# Designing a minibinder for a type I restriction-modification specificity protein

The target is a type I restriction modification DNA specificity domain-containing protein from uncultured Dialister sp.

Target sequence: MFGNLPENFKHETVELGKIADMFSGGTPSSKHPEYYGDKYPFVTTPCLGKNYISETDAVNWLSELGVEKSSTHIIPAYSVMYGSRVGVGKSSINTCEMCTNQDILSFFNIDTEKYDLLFIKKVMDQYFDYIVIQKRGSTIKGVPSDIVKALKIPMVPIDEQKMFAAFTEQSDKSK

Starting binder: MSDEEYRRMIRALARAFFEFFRKYPPSPSDDPDRLEFLVRLAYKDFAKANGMEYNPEDLEEFLEAFREERR

A model of the two together, with the target as the first chain:
């Protein structure tokens, strides 16, 4: 069942790609040391997993020139980052601007008056088994971005999403 | 995880649900199916975060108690 929640949900859903903009990332050439610097934290899929990541989770840092001369993007703070190639299914919410390599899809500009980011992250985490099957059945490396964009997010009132998020924050041992 | 540790964590989860809903009680206008979905999602997340084996029978028992309090 393509893009369906692992559990039955009896109410309306919306596709992730309909509520967020998306960038993939890129890796500036290591042959150009001037592409690396101290301006933008740079993350790869081993950096993902915790609910929230910050600049202290970065594996490297890029210069402004490195961003300009590569296919990476500056992802705004409070986006949902999701591993689509290496590290499929890992996710985190960034708390600062950062750049990613090509294995990460970043979903940003989500209307937080309508959607709680931790709720979205936890819903996406429930699709792990479905996503792994899509990767294994593909002749390409990783899961196509269209598959991830089509993941269905339950249309739950924002106050109930925040209630869920508050409860999970109290009981969650992940950082 | 030992059986004793597992049952202690299940009781802690049950207490957290009861404490949370005592502070934020569901109203008659709330959709019970939507609330039940959220409880199931929270249990699955809690189990994963604590390295617990998912046990659907334990979850269904807690959900039935939740349904009875709404009646």
């Amino acid at each position: 069942m393509f893009g369906n929640l692992p559990e039955n949900f009896k109410h309306e859903t919306v596709e992730l790609g309909k509520i967020a903009d998306m960038f993939s990332g890129g890796t500036p050439s290591s042959k150009h040391p001037e592409y690396y610097g101290d301006k933008y934290p740079f993350v790869t899929t081993p950096c993902l997993g915790k609910n929230y990541i910050s600049e202290t989770d970065a594996v490297n840092w890029l210069s402004e020139l490195g961003v300009e001369k590569s296919s990476t993007h500056i992802i705004p703070a409070y986006s949902v980052m999701y591993g689509s190639r290496v590290g499929v299914g890992k996710s985190s919410i960034n708390t600062c601007e950062m750049c990613t390599n090509q294995d990460i899809l970043s979903f940003f500009n989500i209307d937080t008056e309508k959607y709680d980011l931790l709720f979205i992250k936890k819903v996406m985490d429930q699709y792990f088994d479905y996503i792994v099957i899509q990767k294994r059945g593909s002749t390409i490396k990783g899961v196509p971005s269209d598959i991830v964009k089509a993941l269905k997010i339950p249309m739950v009132p924002i106050d109930e999403q925040k209630m869920f998020a508050a409860f999970t924050e109290q009981s969650d041992k992940s950082k | 995880m030992s059986d004793e540790e597992y049952r202690r964590m299940i009781r802690a989860l049950a207490r957290a649900f009861f404490e949370f809903f005592r502070k934020y009680p569901p109203s008659p206008s709330d959709d019970p199916d939507r609330l039940e979905f959220l409880v199931r999602l929270a249990y699955k997340d809690f189990a994963k975060a604590n390295g617990m084996e998912y046990n659907p029978e334990d979850l269904e028992e807690f959900l039935e108690a939740f349904r009875e309090e709404r009646r």

All structures and binding outcomes here come from computation rather than measurement.

1. The takeaway for M9R+A16G+F20E: predicted binding holds roughly steady. In the binder's first helix, G16 all but withdraws from target F167, while E20 keeps F167 and trades target M163 for A166. R9 only grazes target K175. The starting design remains in place.

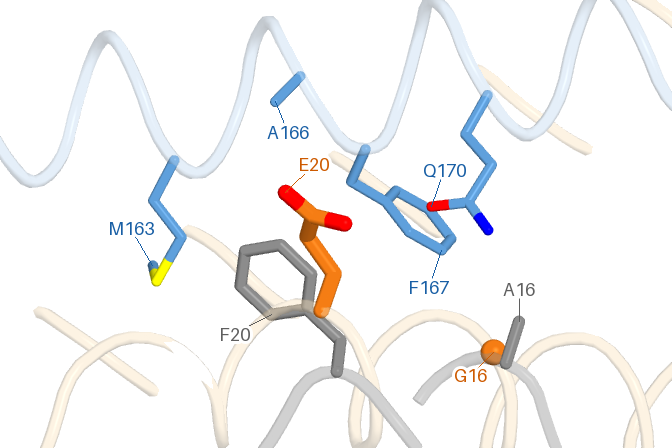
F20E and A16G near target M163, A166 and F167, with old side chains gray, new ones orange and target residues blue. In every panel, a dashed line is a polar contact in that particular model; the text counts only contacts that most of the models share.

2. A16V+R34Q+L41I severely compromises predicted affinity, and no reliable pose emerges. In the binder's second helix, R34 normally forms a salt bridge with target E160, which neutral glutamine cannot reproduce. Branching near the backbone may also suit positions 16 and 41 poorly, beside target F167 and F164 respectively.

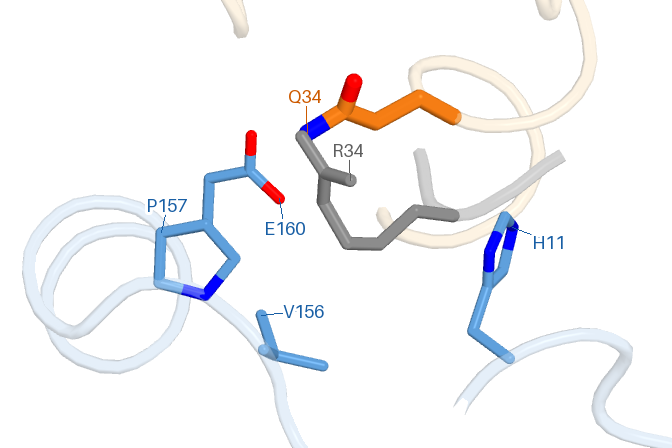
R34Q laid onto the earlier pose, with target H11, V156, P157 and E160.

3. The L38K+D45Y+K48R variant is predicted to bind far worse, and its placement is uncertain. Lysine puts a charge where binder L38 rests against target F119 and F164, and tyrosine forfeits the salt bridge from binder D45 to target K122. Either could be costly.

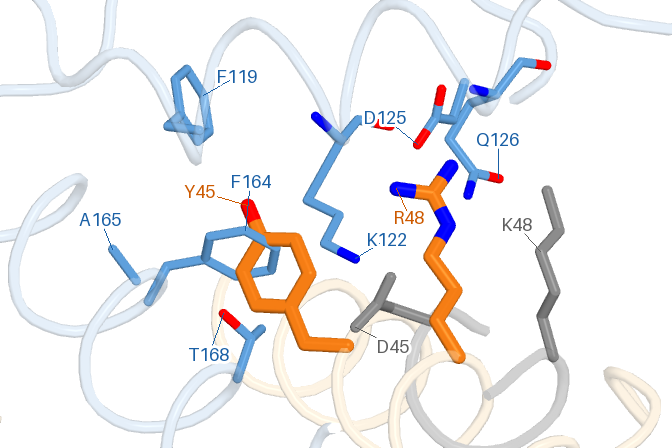
D45Y and K48R laid onto the earlier pose, near target K122, D125 and Q126.

4. Following L41V+F46L+A49N, the binder is expected to bind much more weakly, with no dependable pose. Valine may be too short to replace binder L41 against target F119, Q126 and F164. The ring of binder F46, beside target S171, also disappears.

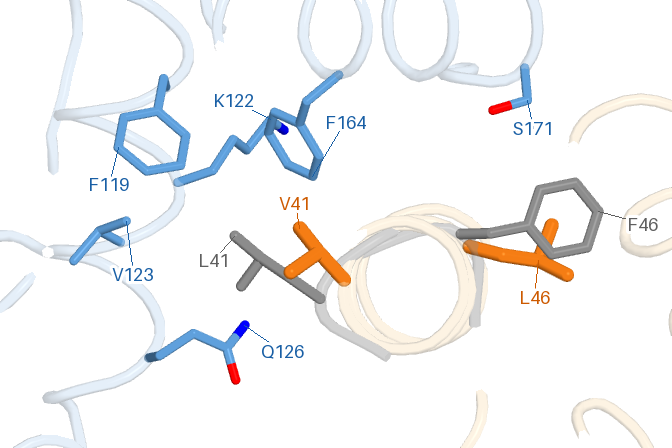
L41V and F46L laid onto the earlier pose, near target F119, Q126, F164 and S171.

5. Relative to the starting design, Y24L+A42V+Y54P strengthens the predicted association. The pose shifts, and binder loop residue L24 meets target D159, E160 and M163, where tyrosine had no lasting contact. V42 offers more nonpolar surface to target F164 and F167, while P54 makes no stable contact. Closer packing plausibly helps, and all three changes carry forward.

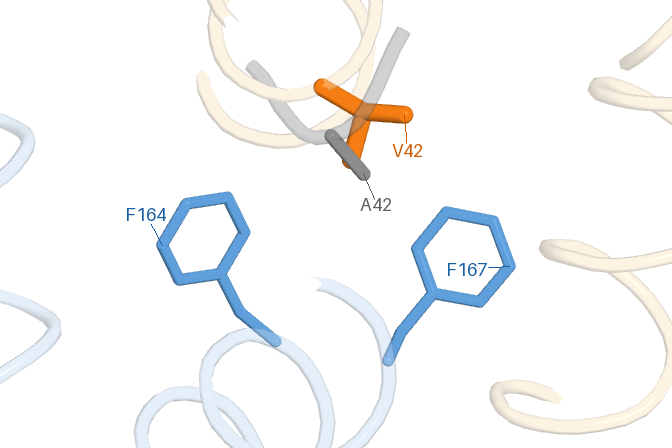
A42V beside target F164 and F167.

6. Computed verdict on L24I+V42F+K44L: an impaired binder. I24 loses target D159, although F42 extends to target S171 and L44 reaches target F2 and L5. The salt bridge between binder K48 and target D129 also breaks. The added contacts evidently fail to compensate, and the variant is dropped.

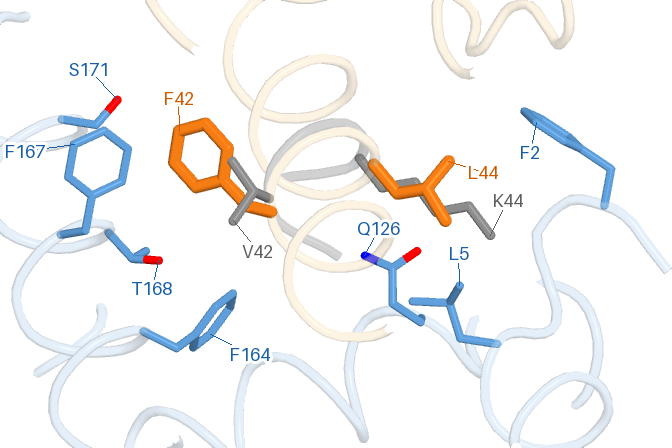
V42F and K44L among target F2, L5, Q126, F164, F167 and S171.

7. For A16G+F37W+K44L, predicted binding improves greatly. In the second helix, W37 keeps target F119 and P154 and exchanges L5 and V123 for N4 and F9. L44 moves from target Q126 to N4, and G16 scarcely reaches target F167. The broad indole ring may suit these aromatic neighbors, though no variant tests it alone. This becomes the best design so far.

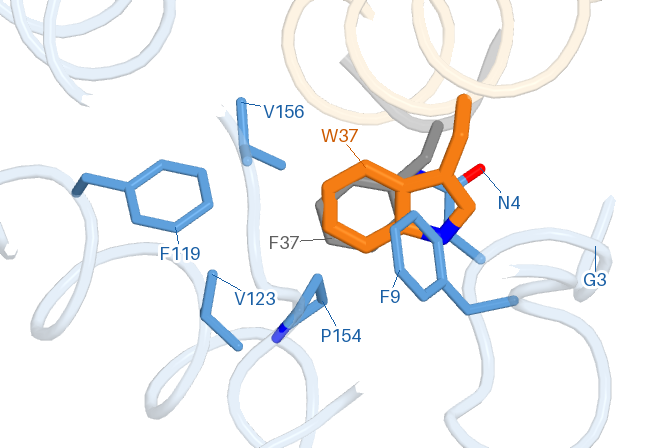
F37W with target N4, F9, F119, V123 and P154.

8. S29V+D33E+F46T sharply reduces predicted affinity. E33 gains a hydrogen bond to the backbone of target K10, but binder D31 loses its own to target H11. V29 and T46 give up only marginal contacts, so the interface alone hardly explains so large a decline.

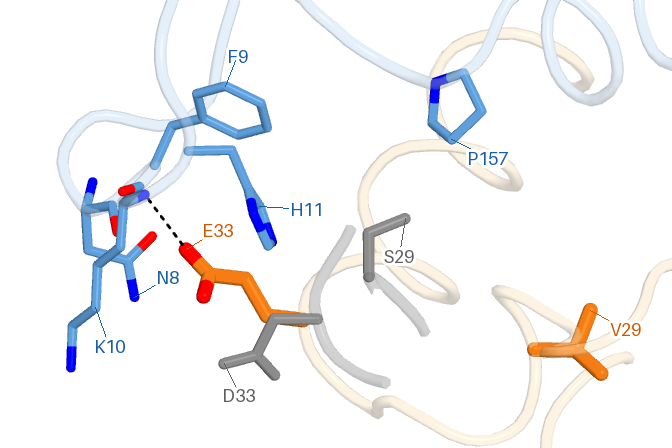
D33E and S29V near target K10, H11 and P157.

9. The F17V+L24F+L41I variant probably binds far worse, as modelling finds no convincing pose. Valine removes the binder ring lying against target M163 and F167, phenylalanine enlarges loop position 24, and isoleucine again reshapes the side chain facing target F164. Any of these could spoil the fit.

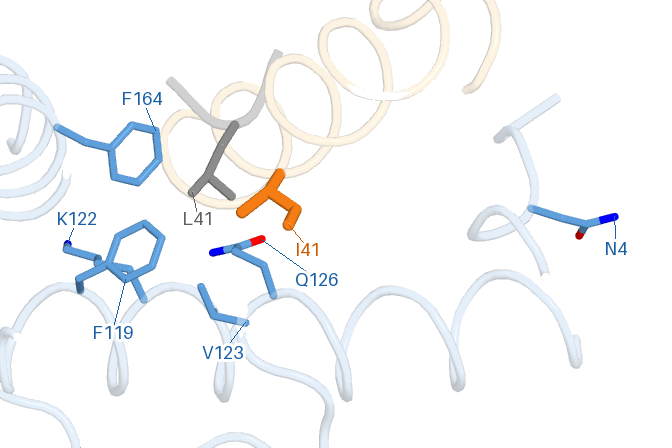
L41I near target F119, Q126 and F164.

10. Following F20I+K48R+L59E, the binder is predicted to bind more weakly. I20 retains target M163 and F167 but loses A166 and Q170, suggesting that the ring's reach matters in this pose. R48 replaces a salt bridge to target D129 with a hydrogen bond to the backbone of target D125. Position 59 stays clear of the target.

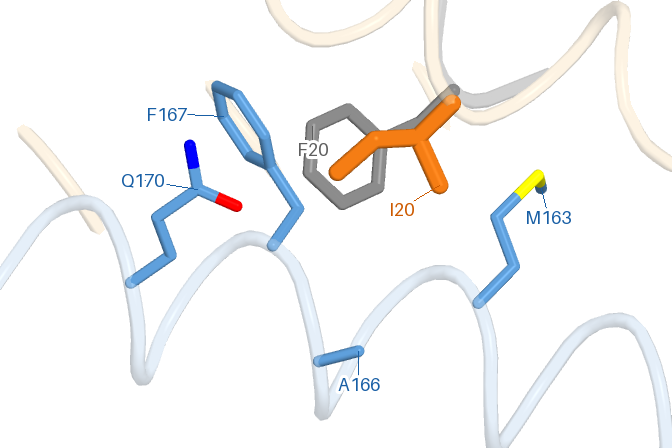
F20I with target M163, A166, F167 and Q170.

11. Against the best design so far, L13A+S29Y+K48T greatly weakens the modelled association and leaves the pose unresolved. Alanine shortens the binder side chain resting on target F167, and threonine cannot reproduce the salt bridge from binder K48 to target D129. Y29 adds bulk to a loop near target P157.

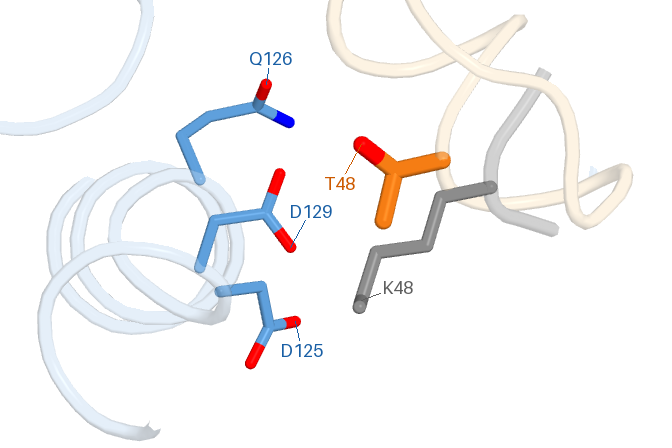
K48T near target D125, Q126 and D129.

12. Computed verdict on F18A+F21V+N50R: an improved binder. Binder position 18 has no lasting target contact before or after, V21 still meets target M163, and R50 meets target K175 as asparagine did. These contacts do not explain the gain. All three changes are kept.

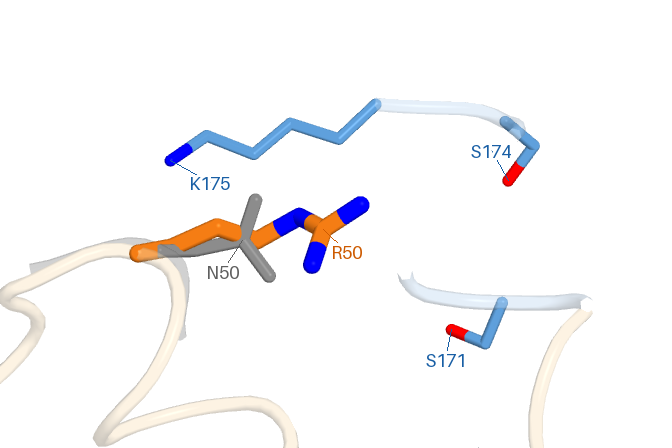
N50R near target S171, S174 and K175.

13. With F20N+R34Y+L59D, predicted binding deteriorates badly. Of its former target partners, position 20 keeps only M163. Y34 lies against target F9, H11, P154 and V156 but loses the salt bridge to E160, while D59 places a charge beside target F2. Lost packing and lost charge pairing may both contribute.

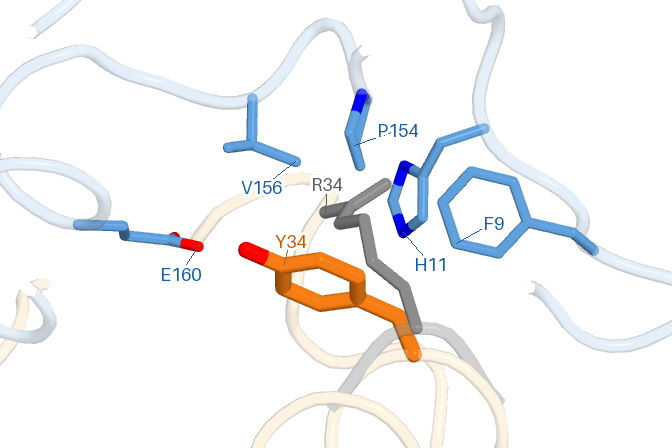
R34Y with target F9, H11, P154, V156 and E160, the old binder laid onto the new pose.

14. F20E+D30K+R40K lowers predicted affinity, even though K30 removes a like-charge pairing with target E160 and K40 reaches target L5. E20 loses target A166 and Q170. F20E was tolerated in round 1, so either the accompanying changes matter or the ring counts for more since the pose shifted.

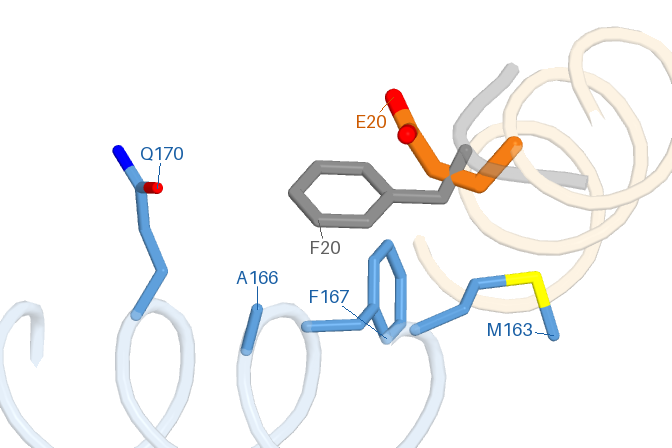
F20E with target M163, A166, F167 and Q170.

15. The E36S+R40Y+L41F variant is expected to bind far worse. S36 reaches target F9, Y40 meets target L5 and P6, and F41 adds target F2, F119, K122 and V123. However, the pose shifts, and binder F17, F20 and L24 lose target M163, Q170 and D159 respectively. Added bulk on the second helix may displace the first.

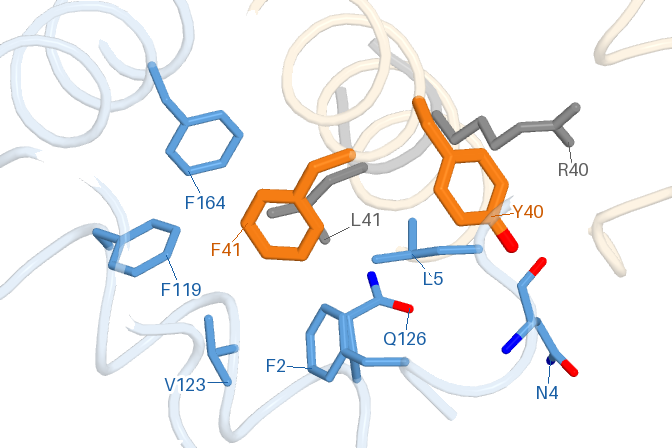
L41F and R40Y among target F2, L5, F119, V123, Q126 and F164.

The best design overall comes from round 12. It carries A16G+F18A+F21V+Y24L+F37W+A42V+K44L+N50R+Y54P, has a confidently modelled interface and is predicted to bind far better than the starting design.

Final binder: MSDEEYRRMIRALARGFAEFVRKLPPSPSDDPDRLEWLVRLVYLDFAKARGMEPNPEDLEEFLEAFREERR

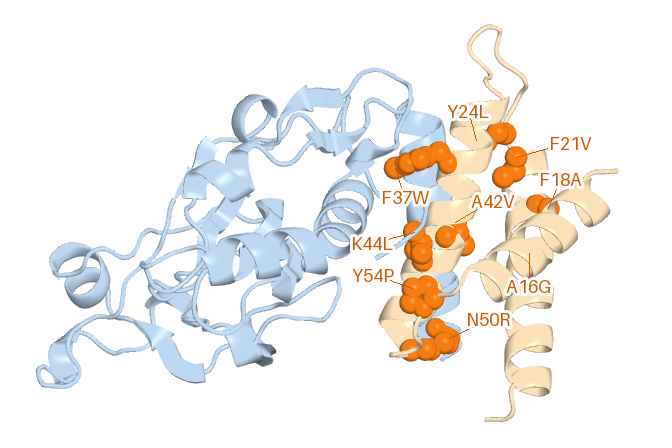
The final complex, with the target pale blue, the binder pale orange and changed side chains as orange spheres.

The predictions favor nonpolar coverage of target M163, F164 and F167, supplied by binder L13, F17, F20, V21, L24, L38, L41 and V42. They also favor a large aromatic side chain at binder position 37, against target F9, F119 and P154. Around this core, binder R34 pairs with target E160, binder D45 pairs with target K122, and binder D31 hydrogen-bonds to target H11.

Because changes always come in groups, advice on single positions remains inference. Leucine looks safest at binder position 41, where every variant with isoleucine, valine or phenylalanine fares far worse, and F46 and K48 also seem worth keeping. The predictions discourage placing charge in the nonpolar core, giving up the salt bridges from R34 and D45, and adding bulk merely to touch more of the target.